The target is a perlucin-like protein from Anastrepha, or possibly one domain of it: MLKQLVKIFTLICVSSTGSLVAKGDESSNNRKIETLTVEIGGNIYLIWNDEKLSWWAARDFCTERQMKLVSLQTEEKSKQLNDFLQAHNLVDSPELGNDFIYWTSGTDQKHDGKFVWNGAENEEFTFTNWLPGMPDNWRGDEHCVEIGFKELGKWNDNRCRYHRHFICEVSHLVNAGIVKNN

The starting binder is a 71-residue minibinder: MSDEEILSKLLIILQLVVTSPDEAFDETSDFMQSFVESAAKQVKNNEKIQALIKQILSQIEDRRKKNEKKQ

Here is the predicted structure of the unmutated complex.
């Protein structure tokens, strides 16, 4: 018990990036530093790489942890997140053997063709960063928004039942509370 | 510790709370809670860090409740 507490303190003291720093040579291909908690530009994200989920399961995973699927409302937020993903090789790259494509909160499930960032207010898209030719709603069946398919940081509409990695963010209730107190 | 160092450590704790197996979580959750509560006293004027602290404490409580139901 006490020895485990000391080990946790050691891990906390060594890490400065929000990642676990214990660089074990334990060769588990599926666990490897892929899941991160990180602060980027004032936003806190959980980048969940341990498994792929449907869009609904990913949304529920986030909300059960008092988070939400990431929303990319601004160019600045989108760029900052994409730059981090690229710097950590969390990208869809056959050369690296990686297939990191992430669900966001973006969806048009309630009104076909009208995309929102799913959440308490279902904020309509203003800034967009679609792949060329997207959204195309292939076969009338693509209602959820992913990032990283084919081009880093570009958006694609896809079938919500497909399994993707995903990104949660801490709720903006703190920021809303701060703004209200101003 | 500086607010930046405290934030770093809180992010590691959040990741541990989310990713740890139930046995490791049960063995370490009291320590993690004590650290987070101590951090709250050190950063009273940092609302962003206070919000993260509330999030982590809520997550620890939720996992404890889920683990009790598995008994």
């Amino acid at each position: 018990m006490l020895k485990q507490l000391v080990k946790i303190f050691t891990l906390i003291c060594v890490s400065s990036t929000g990642s676990l720093v214990a660089k074990g040579d334990e060769s588990s291909n599926n666990r490897k530093i892929e899941t991160l908690t990180v602060e980027i530009g004032g936003n806190i994200y959980l980048i969940w790489n341990d498994e792929k989920l449907s869009w609904w399961a990913a949304r529920d995973f986030c909300t059960e942890r008092q988070m939400k699927l990431v929303s990319l409302q601004t160019e600045e937020k989108s760029k900052q997140l994409n730059d981090f993903l690229q710097a950590h090789n969390l990208v869809d790259s056959p050369e690296l053997g990686n297939d990191f494509i992430y669900w966001t909160s973006g969806t048009d499930q309630k009104h076909d063709g009208k995309f929102v960032w799913n959440g308490a207010e279902n904020e309509e898209f203003t800034f967009t960063n679609w792949l060329p030719g997207m959204p195309d709603n292939w076969r009338g069946d693509e209602h959820c928004v992913e990032i990283g398919f084919k081009e880093l940081g570009k958006w694609n509409d896809n079938r919500c039942r497909y399994h993707r990695h995903f990104i949660c963010e801490v709720s903006h209730l703190v920021n809303a509370g701060i703004v209200k107190n101003n | 510790m500086s607010d930046e160092e405290i934030l770093s450590k809180l992010l590691i704790i959040l990741q541990l709370v989310v990713t740890s197996p139930d046995e490791a979580f049960d063995e370490t959750s009291d320590f993690m809670q004590s650290f987070v509560e101590s951090a709250a006293k050190q950063v009273k004027n940092n609302e962003k860090i206070q919000a993260l602290i509330k999030q982590i404490l809520s997550q620890i409580e939720d996992r404890r409740k889920k683990n009790e139901k598995k008994q």

The site on the target includes a largely hydrophobic helical stretch near the N-terminus (Q4, L5, I8, L11, I12) and strand residues such as T37, V38, E39, I44, L46, W48 and L173. Helical E64 and R65 add charge, and loops contribute T35, G42, Q66, M67 and V170, among others. Nothing here is measured experimentally: all structures and effects on binding are computational predictions. Each round applies one or more swaps to the reference, the best design so far. Initially this is the starting binder, which the modelling cannot place reliably on the target.

Round 1 tests F31→M in the binder's second helix, replacing an aromatic ring that has no assignable target partner with a flexible hydrophobic chain. The swap is predicted to be tolerated, with no real gain or loss. The binder's position stays uncertain, and the reference is unchanged.

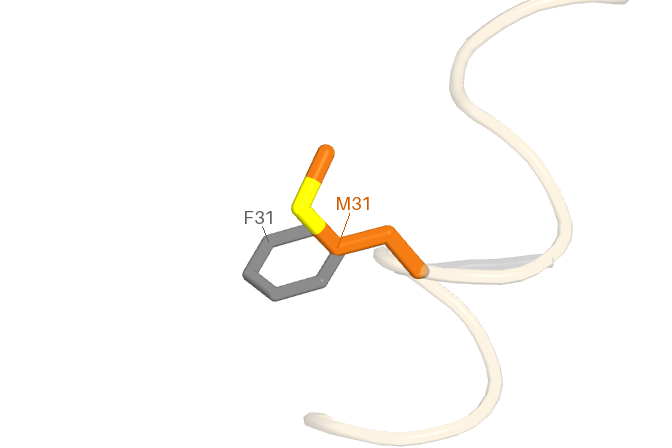
F31→M, with the old side chain in gray and the new one in orange; target residues are blue in the close-ups, but none is near enough to appear here. Here and below, any dashes link polar atoms that lie close in one sampled model; the text goes by what most predictions agree on, which may be fewer bonds.

Round 2 combines L16→I/E47→K, moving a branch point in the first helix and reversing a charge in the third. Neither original residue has known contacts. The pair is predicted to be tolerated but brings no improvement. No settled binding mode emerges, and neither swap is kept.

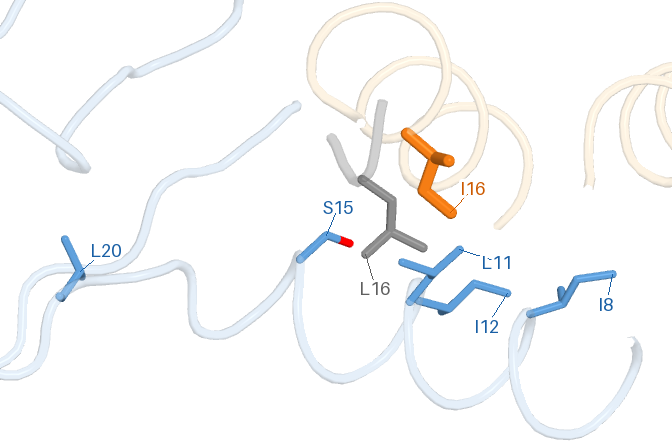
L16→I, shown with target I8, L11, I12, S15 and L20.

In round 3, K9→R/V18→D alters two first-helix residues whose partners are likewise undefined. The predicted effect is damaging, and the pair is dropped. Aspartate puts a charge in place of a hydrophobic group and favors helices poorly, which may contribute, but without a credible complex the cause remains open.

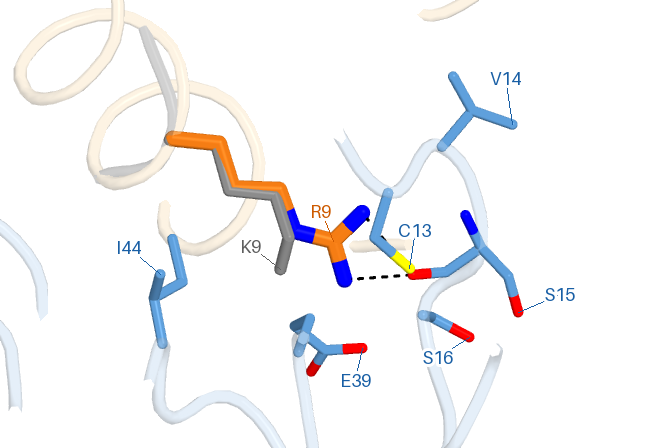
K9→R, shown with target C13, V14, S15, S16, E39 and I44.

Round 4 introduces neighboring aromatic rings through L11→F/I12→F, again at binder positions with no established contacts. This is predicted to be damaging, so both aliphatic residues stay. The added bulk may be hard to accommodate, although the variant's placement is too uncertain to show a clash.

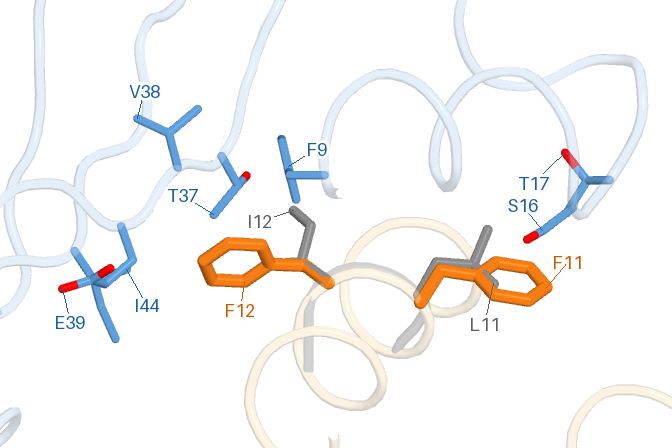
L11→F/I12→F, shown with target F9, S16, T17, T37, V38, E39 and I44.

Round 5 removes a third-helix side chain, of as yet unknown role, with Q55→G. The swap is predicted to be damaging and is discarded. There are no dependable contacts to explain this, but glycine's flexibility could plausibly weaken the helix.

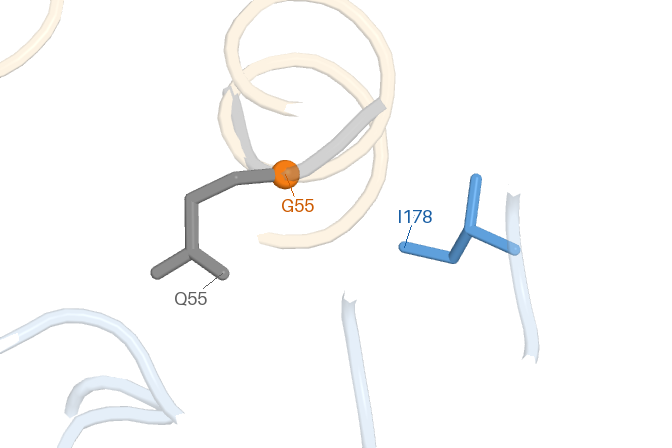
Q55→G, shown with target I178.

In round 6, L7→N/Q15→L makes one first-helix position polar and another hydrophobic; what either touches in the reference is unresolved. Together the swaps are predicted to be damaging. The variant also lacks a defined place on the target, so the loss cannot be traced to either one, and both are set aside.

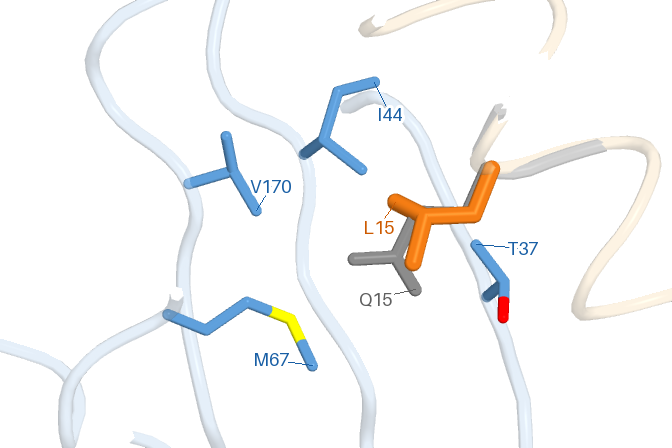
Q15→L, shown with target T37, I44, M67 and V170.

Round 7 returns to two binder positions without assigned partners, using L7→A/E47→R. The prediction is that this pair is damaging, and the reference stands. Contacts again offer no explanation. Both pairs that remove L7 fare worse, which hints that its hydrophobic bulk is useful, though neither isolates it.

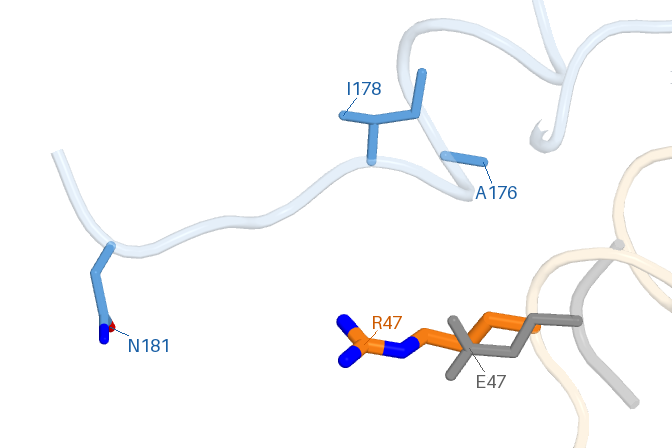
E47→R, shown with target A176, I178 and N181.

Round 8 applies K48→M/Q59→Y to the third helix, where neither the lysine nor the glutamine has identifiable contacts. The combination is predicted to be advantageous, and the binder now adopts a well-defined position. Its M48 lies against target E39, G42 and I44, while its Y59 rests on target E64, R65 and Q66. Methionine probably suits the nonpolar surface around I44, and a tyrosine ring can cover the aliphatic stems of long polar side chains. Their separate contributions are unknown, and both enter the reference.

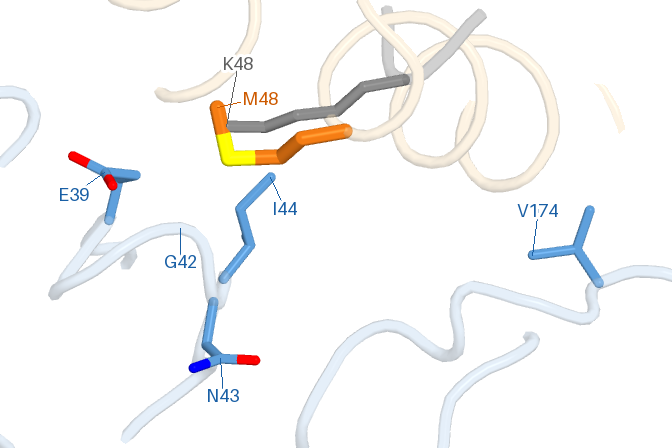
K48→M, shown with target E39, G42, N43, I44 and V174.

Round 9 tests L11→Q in the first helix. In the reference, this leucine contacts target G18, T37 and V38 and forms a backbone hydrogen bond with T37. The swap is predicted to be severely damaging. The defined binding mode disappears, probably because a polar amide substitutes poorly for a hydrocarbon pressed against the strand. Glutamine has the same backbone, but the side chain may be what holds that backbone in place. L11 is retained.

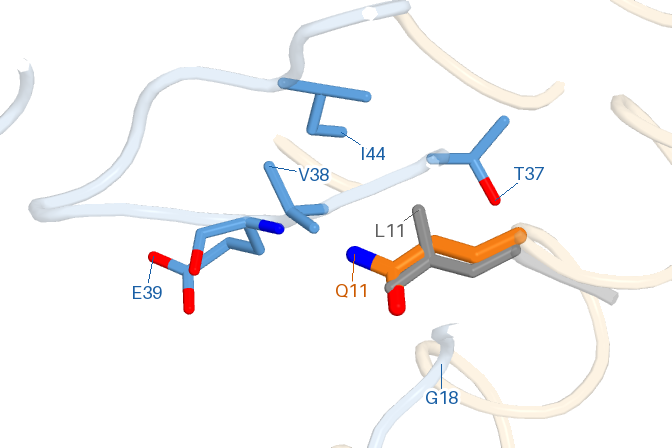
L11→Q, overlaid on the reference complex with target G18, T37, V38, E39 and I44.

Round 10 makes the conservative swap L14→I, one helical turn further on, where the binder's leucine leans on target T37. This too is predicted to be highly damaging, and the variant can no longer be positioned with confidence. Since the two residues are isomers, shape is the likely cause: isoleucine branches next to the backbone, which may spoil the fit against T37 or strain the helix. The reference keeps L14.

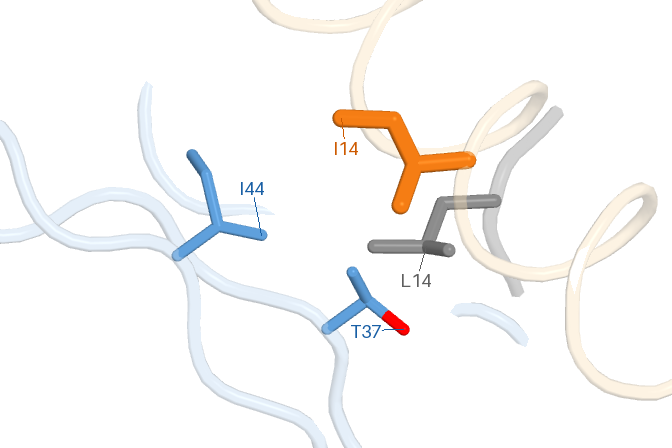
L14→I, shown with target T37 and I44.

Round 11 pairs L16→F/Q55→T. Beforehand, binder L16 touches target L11, and binder Q55 sits against target Q66 and V170. The pair is predicted to be advantageous and is carried forward. The binder shifts, bringing F16 onto target Q4 and I8 and leaving T55 in only light contact with target V170 and L173. Binder K9 gains a hydrogen bond to the backbone of target I12, and binder L11 reaches target I44, although it loses its backbone bond to T37. The larger ring may pack better along the target's hydrophobic helix, or the shorter threonine may let the third helix settle differently; the round cannot separate these possibilities.

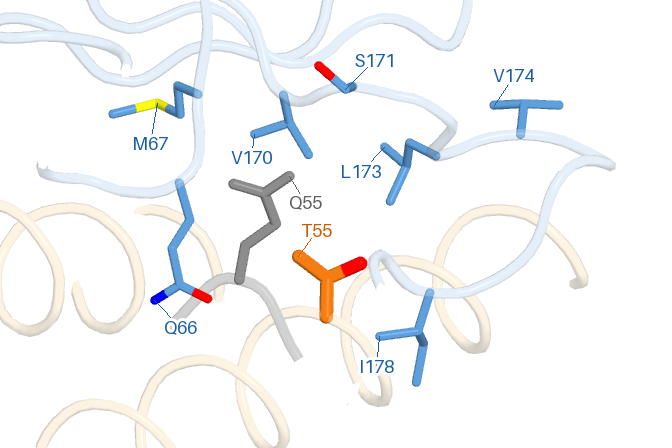
Q55→T, shown with target Q66, M67, V170, S171, L173, V174 and I178.

Round 12 examines Y59→W/D62→N in the third helix. Both original residues now touch target Q66, and Y59 also hydrogen-bonds to its backbone. The swaps are predicted to be tolerated, leaving the design about level with the reference. In a shifted arrangement, W59 spreads over target L46, W48, F61 and R65, and N62 bonds to the backbone of target E64. Meanwhile, binder K9 loses its hold on target I12, and binder L11 leaves target V38. Gains at one end of the interface may simply offset losses at the other, and neither swap is adopted.

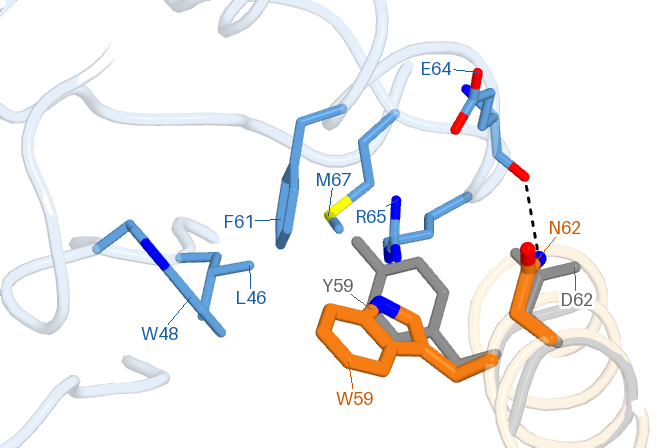
Y59→W/D62→N, shown with target L46, W48, F61, E64, R65 and M67.

Round 13 changes binder position 62 alone, with D62→S replacing the aspartate that lies against target Q66. The swap is predicted to be strongly advantageous and joins the reference. Serine itself only grazes target E64 and Q66, but the binder repositions. Its L11 recovers the backbone bond to target T37 while leaving I44, and its V18 packs against target L46 and R65, giving up M67 and a backbone bond to R65. The benefit plausibly comes from removing an obstacle, as aspartate is larger and carries a negative charge near target E64. Asparagine also removes that charge without a net gain, so small size may matter too, although the accompanying tryptophan clouds the comparison.

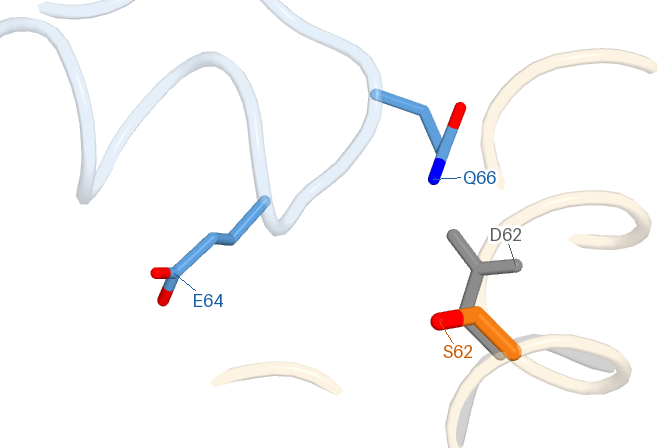
D62→S, shown with target E64 and Q66.

Round 14 tests Q15→V/E27→Q. Binder Q15 hydrogen-bonds to the backbone of target T35 and rests on T37, while E27, in the second helix, touches target M1. The predicted result is severely damaging, and the pair is rejected. The model no longer settles on a binding position. Valine cannot make the side-chain hydrogen bond and is less suited to a helix, which offers a reasonable explanation, but the lost charge at position 27 could also contribute.

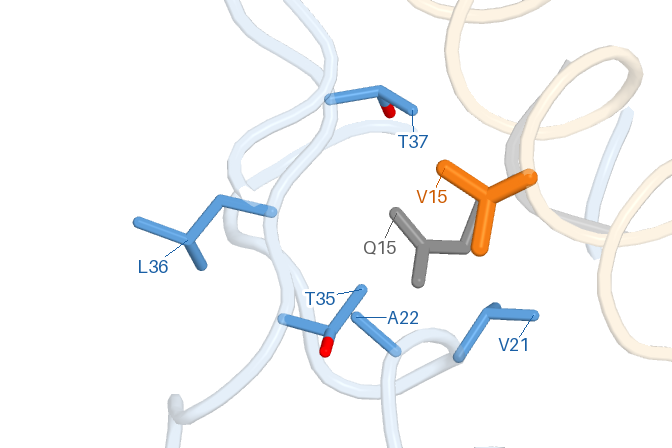
Q15→V, overlaid on the reference complex with target V21, A22, T35, L36 and T37.

In round 15, I12→G strips a first-helix side chain that only brushes target L11 and S15. The swap is predicted to be very damaging. Glycine stays marginally in touch with target S15, but the binder moves: its K9 stops packing against target I12, its L11 loses the backbone bond to target T37, and its L14 leaves T37. New contacts from binder V18 and Y59 evidently do not compensate. The isoleucine, which is kept, probably matters less for its own contacts than for supporting the helix that presents its neighbors.

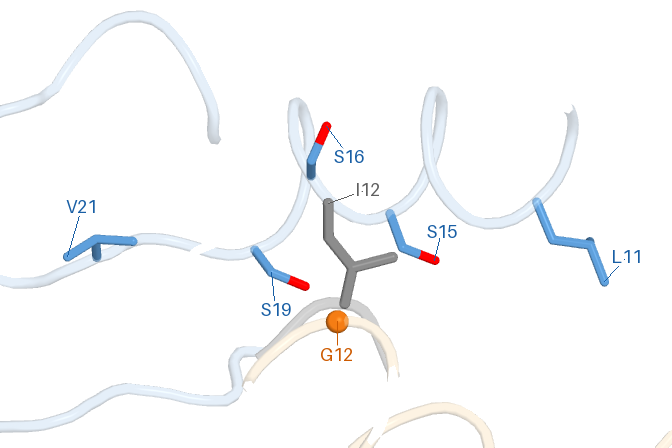
I12→G, shown with target L11, S15, S16, S19 and V21.

Round 16 combines Q15→H/S34→D. Binder Q15 engages target T35 and T37 as before, whereas S34, in the second helix, has no persistent target partner. The pair is predicted to be tolerated, with no net advantage, and the reference remains. H15 hydrogen-bonds to target T37 and to the backbone of A22 and G24, and it packs among A22, K23, T35 and T37. D34 stays clear of the target. Elsewhere, binder L11, E27 and F35 lose packing against target T37, M1 and I12, respectively, perhaps cancelling the gains. Histidine's acceptability, set against the poorer pairs containing leucine or valine, suggests that position 15 benefits from a hydrogen-bonding side chain.

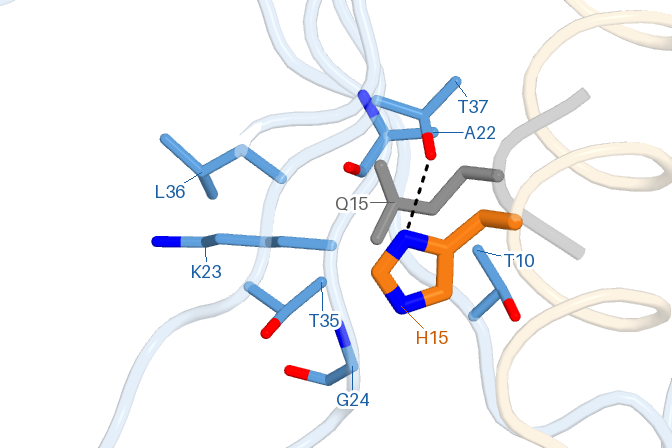
Q15→H, shown with target T10, A22, K23, G24, T35, L36 and T37.

The best design overall is the one from round 13, which carries L16→F/K48→M/Q55→T/Q59→Y/D62→S. It is predicted to be far better than the starting binder and has a confidently modelled interface.

Its sequence is: MSDEEILSKLLIILQFVVTSPDEAFDETSDFMQSFVESAAKQVKNNEMIQALIKTILSYIESRRKKNEKKQ

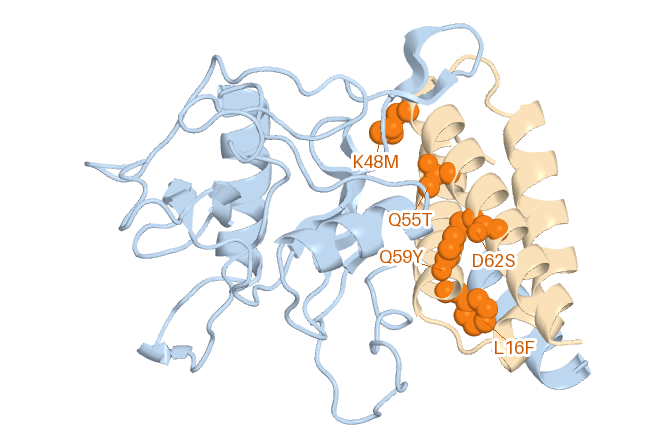
The final complex, with the target in pale blue, the binder in pale orange and the side chains that differ from the start as orange spheres.

For this target, the predictions favor a binder whose first helix fits closely against the strand around T37. That means leucine at binder positions 11 and 14, a hydrogen-bonding residue such as glutamine or histidine at 15, and a helix-supporting side chain at 12. Nearby, binder L7 meets target E39, V18 covers L46 and R65, and T19 touches W48. The target's N-terminal helix is met mostly by hydrophobic groups: binder F16 on I8, F31 on L5, and I13 and F35 on I12, supplemented by T28 and by the hydrogen bond from K9. Several of these assignments rest on modelled contacts alone.

On the third helix, the predictions favor hydrophobic M48 and L52 over target I44, an aromatic residue at 59 beside target E64 and R65, compact T55 near target Q66 and V170, and a small, neutral serine at 62. Of the adopted swaps, only the serine is tested alone. The computed results argue against aspartate at 62, a polar replacement for L11, isoleucine at 14, and glycine at 12 or 55. They also give no reason to add contacts for their own sake, since a larger footprint at one position can come with a looser fit at the others.